# A nanobody against holo-[acyl-carrier-protein] synthase

The starting design is a nanobody that lays its CDR3 across helices and an adjoining loop of holo-[acyl-carrier-protein] synthase from Thermotogota, with CDR1 and CDR2 alongside. All structures and binding effects here are computed rather than measured, and may be mistaken.

Target sequence: MSKIGIDIVDMERLTPQMIDRIRMRVFSKSEIAEMEALKNPRRRIEYFAGRFAAKEAFFKALGIGIFNTVLDQVEVLADETGRPYLRVSEAVRSAYIGEYASCSVSISHDGSYAVAVVLLEK

Starting nanobody: QVQLQESGGGSVQPGGSLTLSCAASGYTYSIYTMGWFRQAPGKENEGVAAINTDTGDTTYADSVKGRFTISRDNAKDTVYLRMNSLKPEDTAIYYCASVLGRSFTPRDAAYWGQGTQVTVSS

Structure prediction before any mutation:
């Protein structure tokens, strides 16, 4: 059976100071590098919000309780065409994903909102 | 910025009750989930209870379910933790915290209070 998770982030809840407080704990080095390569501050906030929503959607799809998530162990990176894809640690894959063959993600922005959906398929 | 101020800690006998409160100030629209961690002597921080500030949905650690109740006063940006049937194992420093999304872990918390001591002893 496939599993789906969705999450939405209102970027008006985000401030640069708040992002600075948590980004190193929530994002991997690779994600930080992608975010910092964006020169436009608005694009950095959109990156943060979209990837944060995607990580939350991922753990929702797996049914992992809010006290047990490990947000920095699920990376949401851009491929050569700029499309987001998921990269999970070996620990997360073996502990939670099991027999799922693929993890897909899509991210959209409109107004102040970022929305992400994650699909797990066997 | 968000500031969190806890109150209500103290000493009680086993079976007793205490109510903790946490008042949030500053840019409180940034708060998505608010709740409590606790740290017992020699142990890691653990999630105790959390509440979604928009929906009122609550989550509890298994160890406190049925004994503790988290609630929110919408008018005051204040969260309460009513602790009944207290046990010596509940002895800890209790920290109020807020996070950006649903995930409520010490690593993902954006803001922390100073902590309030709860001691349950014969």

Numbering runs sequentially along each chain and follows no antibody scheme. The nanobody's CDR1 meets target D10, E12 and R13. CDR3 sets L100 into a hydrophobic patch, passes target E56 and the loop around I66, and finishes beside target R21 and R25. Each candidate makes its replacements in the running best, initially this nanobody.

## Along CDR3

The first candidate carries L100F and G101D. L100 rests against target L14, M18, I22, F48 and F52, while G101 grazes F52 and E56. What happens to predicted binding is that it drops sharply. No reliable pose emerges, so I can only suggest that the ring crowds the patch or that the aspartate is repelled by target E56.

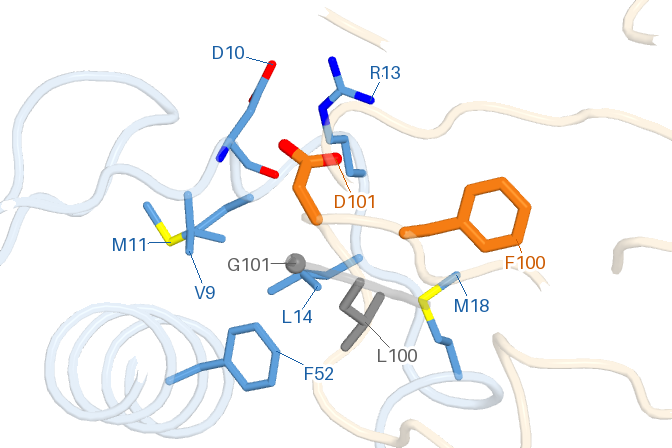
L100F and G101D are laid onto the earlier design's pose near target L14, M18 and F52, with old side chains in gray, new ones in orange and target residues in blue. Throughout, dashed lines are the polar contacts of just the one model drawn; the description keeps to bonds found in a majority of the models.

Next come A109V and A110L. The alanines hydrogen-bond through their backbones to target R25 and R21, respectively, and A110 also touches target M18. I flag this pair as probably tighter in the model, and it becomes the running best. Both backbone bonds survive, and L110 lies against target M18 and R21, although binder L100 loses M18. The larger side chains plausibly bury more surface.

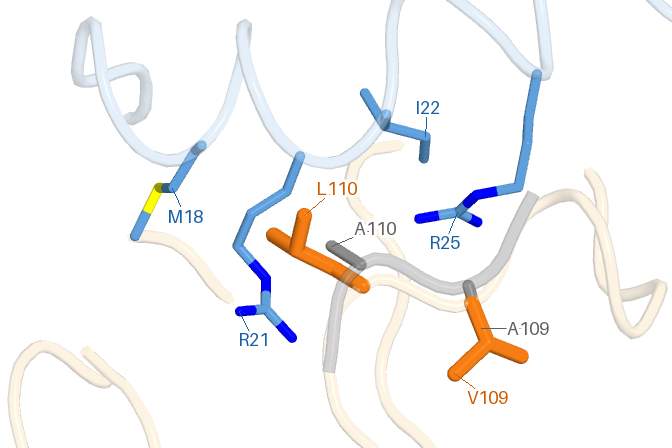
A109V and A110L are shown with target M18, R21, I22 and R25.

S103N and F104L alter the middle of the loop. S103 hydrogen-bonds to target E56 and T69 and touches L71, while F104 pairs backbones with target I66 and leans on I66 and F67. The affinity prediction is a steep decline from the running best. The nanobody cannot be placed with confidence; perhaps asparagine spoils the serine's bonding geometry, or leucine covers the target loop less well.

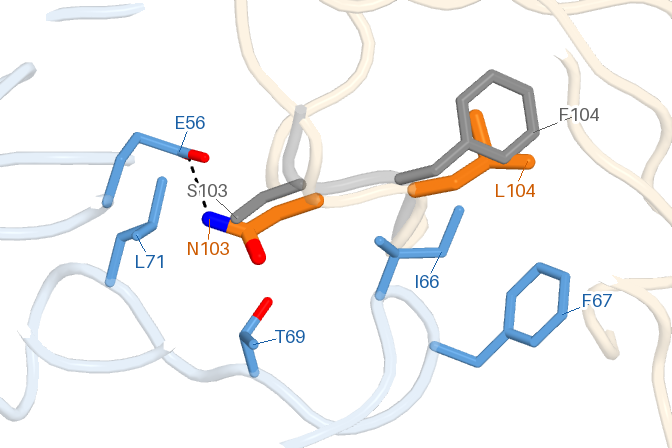
S103N and F104L appear with target E56, I66, F67, T69 and L71.

Another candidate combines F104Y, at that same contact with target I66 and F67, and L110D, where leucine covers target M18 and R21. Predicted binding goes far down. Again there is no trustworthy pose, but both replacements bring polar groups into nonpolar contacts, which could be costly.

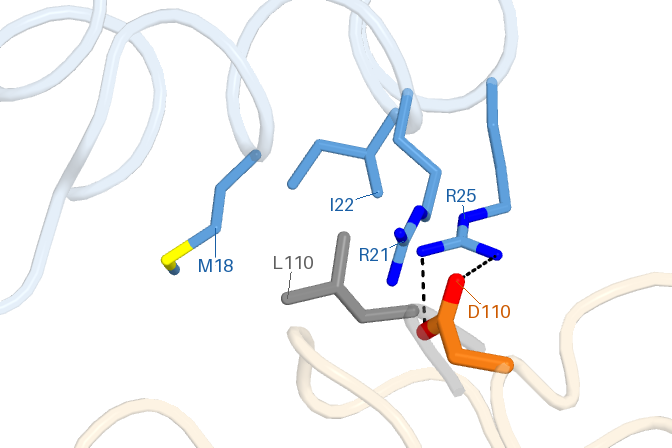
L110D is drawn with target M18, R21, I22 and R25.

## CDR1 and the central contacts of CDR3

Y29P and Y32H both lie in CDR1. Y29 hydrogen-bonds to target D10, lies against E12 and R13, and bonds to R13 through its backbone; Y32 also touches target R13. This one is probably indistinguishable from the running best in predicted binding, and is not kept. P29 only brushes target R13, while H32 gains a hydrogen bond to it. Either that bond compensates, or the tyrosine at 29 contributes little.

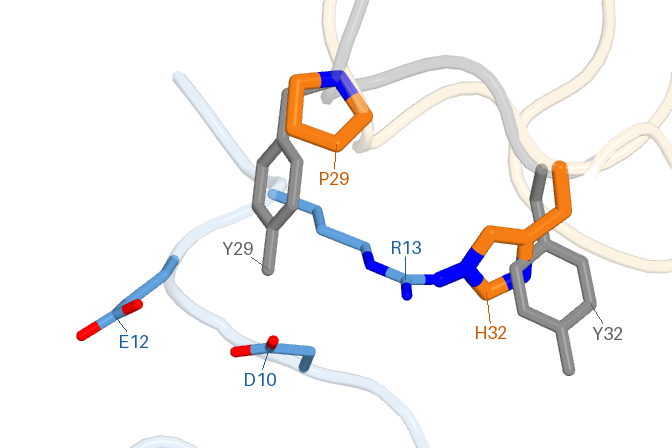
Y29P and Y32H are shown beside target D10, E12 and R13.

Y29E with F104V removes both the ring beside target D10, E12 and R13 and the ring on target I66 and F67. Computed affinity shows a large decline, and the pose is uncertain. Glutamate may be unwelcome near two target acids, and valine may be too short for the loop contact.

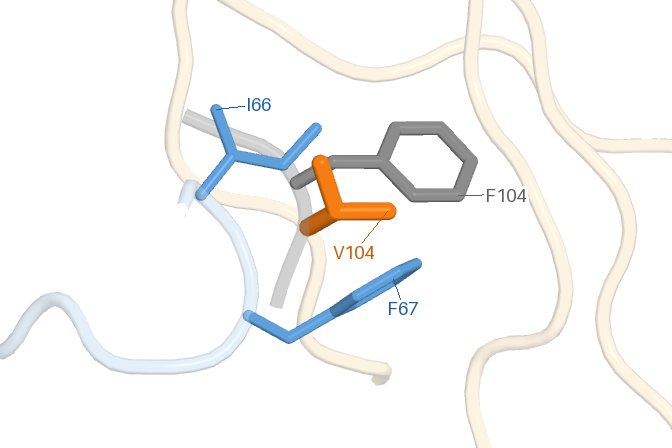
F104V appears with target I66 and F67.

G101F and S103F put rings where glycine skims target F52 and E56 and serine bonds to E56 and T69. What happens to modelled binding is that it falls a long way. F101 contacts target F52 and E56, and F103 contacts F59, T69 and L71, but the serine's hydrogen bonds vanish. So do the bonds from binder R102's backbone to target E56 and from binder R107 to the backbone of target R25. Added packing apparently cannot repay those losses.

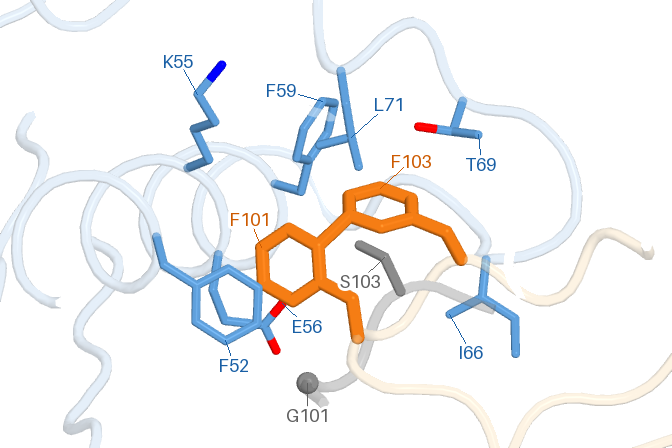
G101F and S103F are drawn among target F52, E56, F59, T69 and L71.

## The target's charged patches and hydrophobic site

Y29H and V109P replace the tyrosine bonded to target D10 and R13 and the valine whose backbone bonds to target R25. The model flags this candidate as probably much looser. H29 scarcely reaches target R13, while P109 keeps the R25 bond. The contacts do not explain the size of the drop, since the candidate with P29 gives up as much at that position without penalty; proline at 109 may strain CDR3.

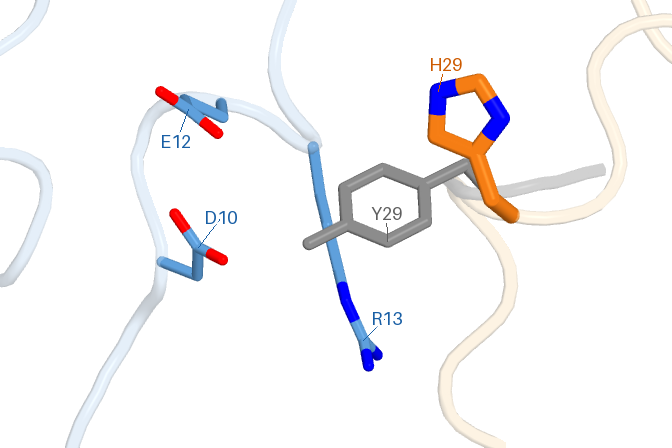
Y29H is shown with target D10, E12 and R13.

L100V and L110D shorten the leucine on target L14, F48 and F52 and put an acid in place of the one on M18 and R21. Expected affinity falls far below the running best. D110 forms salt bridges with target R21 and R25, but the pose shifts and V100 moves to target M18, I22 and R25. Binder D54 loses its bridge to target R13, and binder R102 its backbone bond to target E56. The new charge pairs seem not to offset the displacement.

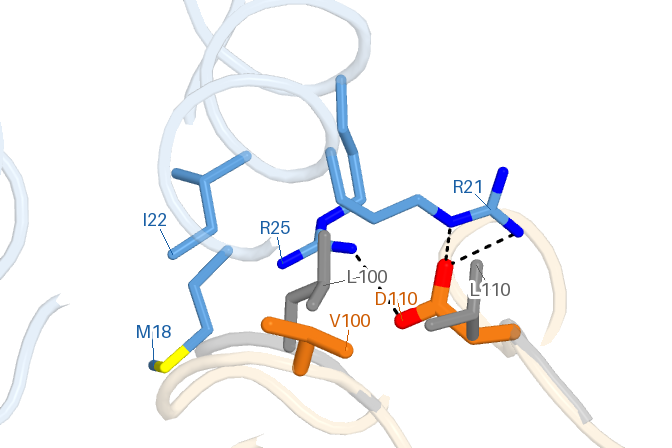
L100V and L110D appear near target M18, R21, I22 and R25, with the old binder laid onto the new pose.

Y29R and Y111D exchange two tyrosines, the first beside target D10, E12 and R13, the second against target R21. Predicted binding goes up, making this the running best. R29 forms a salt bridge with target E12, and D111 with target R21, although the former Y29 bonds are gone and binder L110 leaves target M18. Matching charges at both sites is the likely benefit, but I cannot separate their contributions.

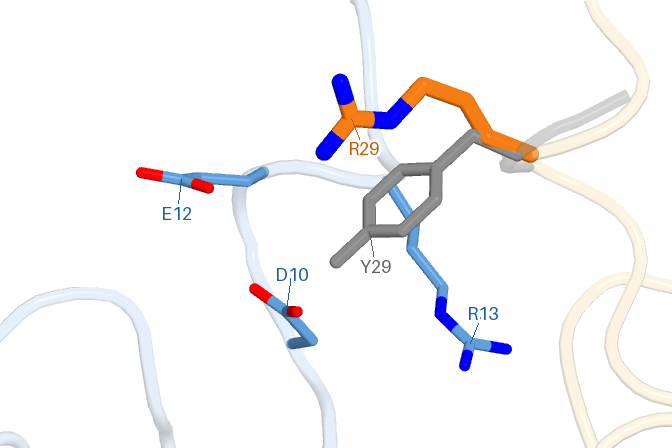
Y29R is drawn beside target D10, E12 and R13.

The next candidate pairs L100V with the reversion D111Y. L100 currently touches target L14, M18, F48 and F52, and D111 bridges to target R21. I flag this as probably looser in the model. V100 retains only target L14, and Y111 merely grazes M18 and R21. Reduced hydrophobic packing, the missing bridge, or both could account for it.

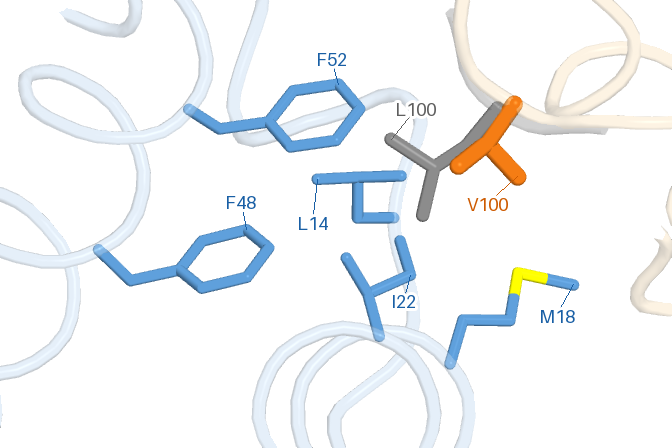
L100V is shown with target L14, M18, I22, F48 and F52.

Y27F removes a hydroxyl from a residue that bonds to the backbone of target E12 and touches M18. Its companion, L110Y, enlarges a residue that contacts target I22 and bonds through its backbone to R21. The affinity prediction is a decline. F27 keeps target M18 but loses the hydrogen bond. Y110 gains packing on target M18 and R21 and another bond to R21, yet binder L100 trades target L14, F48 and F52 for I22. The larger ring may be unseating that leucine.

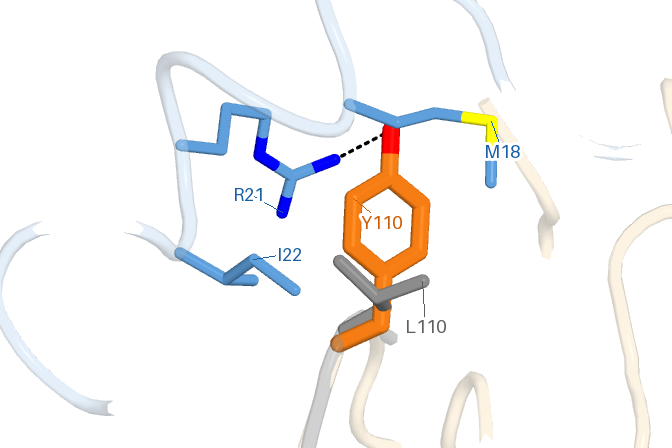
L110Y appears beside target M18, R21 and I22.

## Around target E56, T69 and L71

R102K and T105W come next. R102 holds target E56 by a salt bridge and a backbone bond, lies along K60 and I66, and bonds to the backbone of I64; T105 touches target F67. Modelled binding goes down steeply. K102 keeps the backbone bond to target E56 but turns toward D7 and I8, while W105 lies on target N68, T69 and L71 instead of F67. Both give up their original hold on the target loop, which may be the cost.

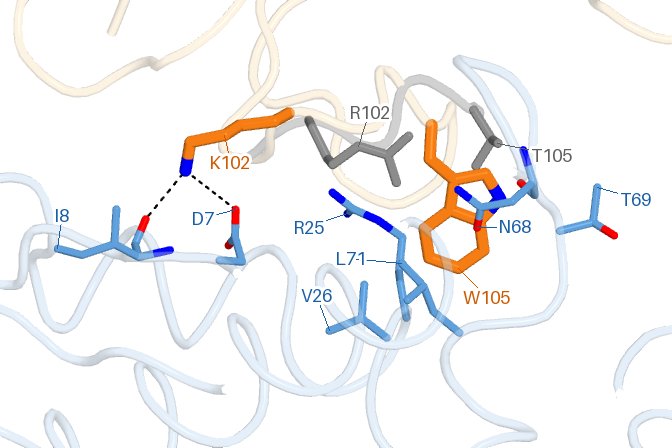
R102K and T105W are drawn with target D7, I8, N68, T69 and L71.

L100I reshapes the side chain on target L14, M18, F48 and F52, while D108T replaces an acid only loosely touching target I22, R25, V26, T69 and L71. The model flags the pair as probably tighter, and it becomes the running best. I100 fits against target L14, I22 and F48, and T108 settles on L71. Binder R29 and I31 gain backbone bonds to target R13, and binder L110 regains target M18. Threonine may suit these largely nonpolar surroundings better than aspartate, though isoleucine could equally be responsible.

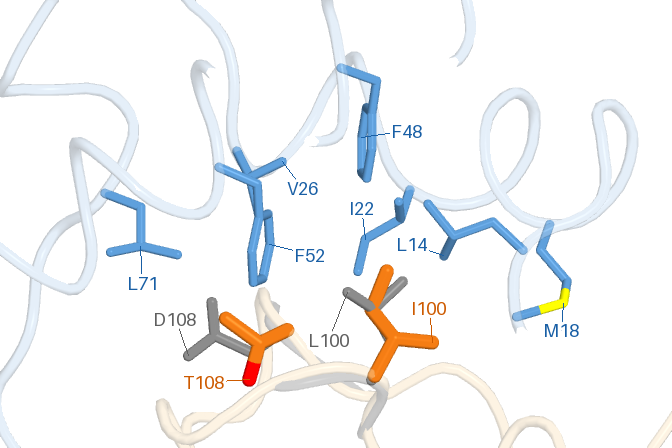
L100I and D108T are shown among target L14, I22, V26, F48 and L71.

S103Y and T108G replace the serine bonded to target E56 and T69 and the threonine on target L71. Computed affinity shows a large decline from the running best. Y103 spreads over target E56, F59, G65, I66 and T69 and bonds to the backbone of K60. However, the serine's bonds disappear, binder R102 loses packing on target E56 and I66, and G108 hardly touches the target. Bulk at 103 again seems disruptive, and glycine may also loosen the loop.

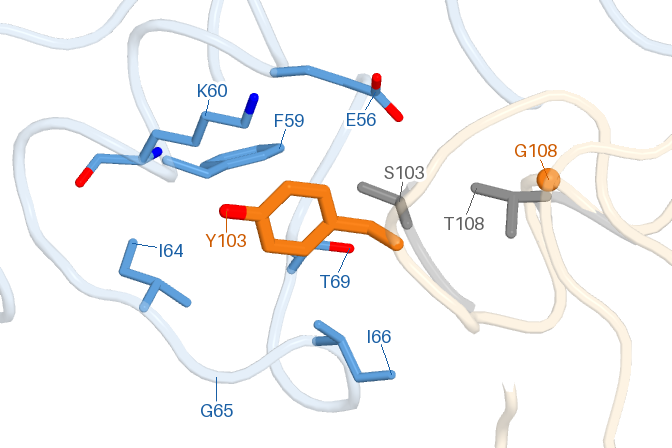
S103Y and T108G appear with target E56, F59, K60, I66 and T69.

## What the target wants

The overall best carries Y29R, L100I, D108T, A109V, A110L and Y111D. It is predicted to bind far better than the start, with a confidently modelled interface.

Final nanobody: QVQLQESGGGSVQPGGSLTLSCAASGYTRSIYTMGWFRQAPGKENEGVAAINTDTGDTTYADSVKGRFTISRDNAKDTVYLRMNSLKPEDTAIYYCASVIGRSFTPRTVLDWGQGTQVTVSS

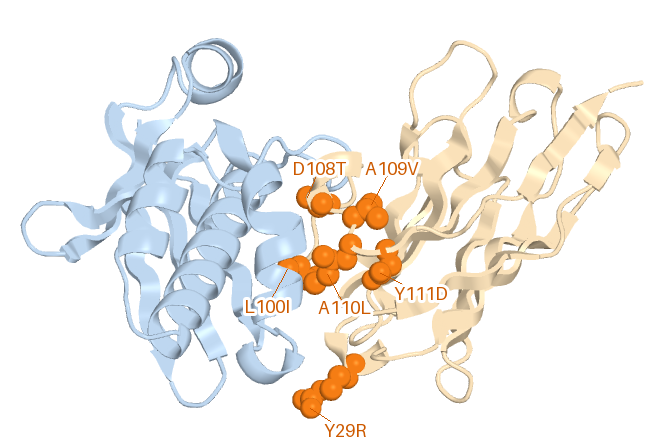
The whole final complex is shown with the target in pale blue, the binder in pale orange and the side chains that differ from the start as orange spheres.

The predictions favor a medium-sized aliphatic side chain at binder position 100, facing target L14, I22 and F48. They also favor keeping binder R102, S103, F104 and T105 against target E56 and the I64 to T69 loop, with a small hydrogen-bonding residue at 103. Further along, binder T108, V109 and L110 offer modest bulk while preserving backbone bonds to target R21 and R25. Complementary charges complete the interface: binder R29 with target E12, D54 with target R13, R107 with target D72, and D111 with target R21.

The predictions disfavor rings at binder positions 100, 101 and 103, valine at 100, proline at 109, and aspartate or tyrosine at 110. Because every replacement comes with a partner, these individual preferences remain inferences. Broadly, the models favor new contacts that leave the hydrophobic contact at binder position 100 and the hydrogen bonds around target E56 in place.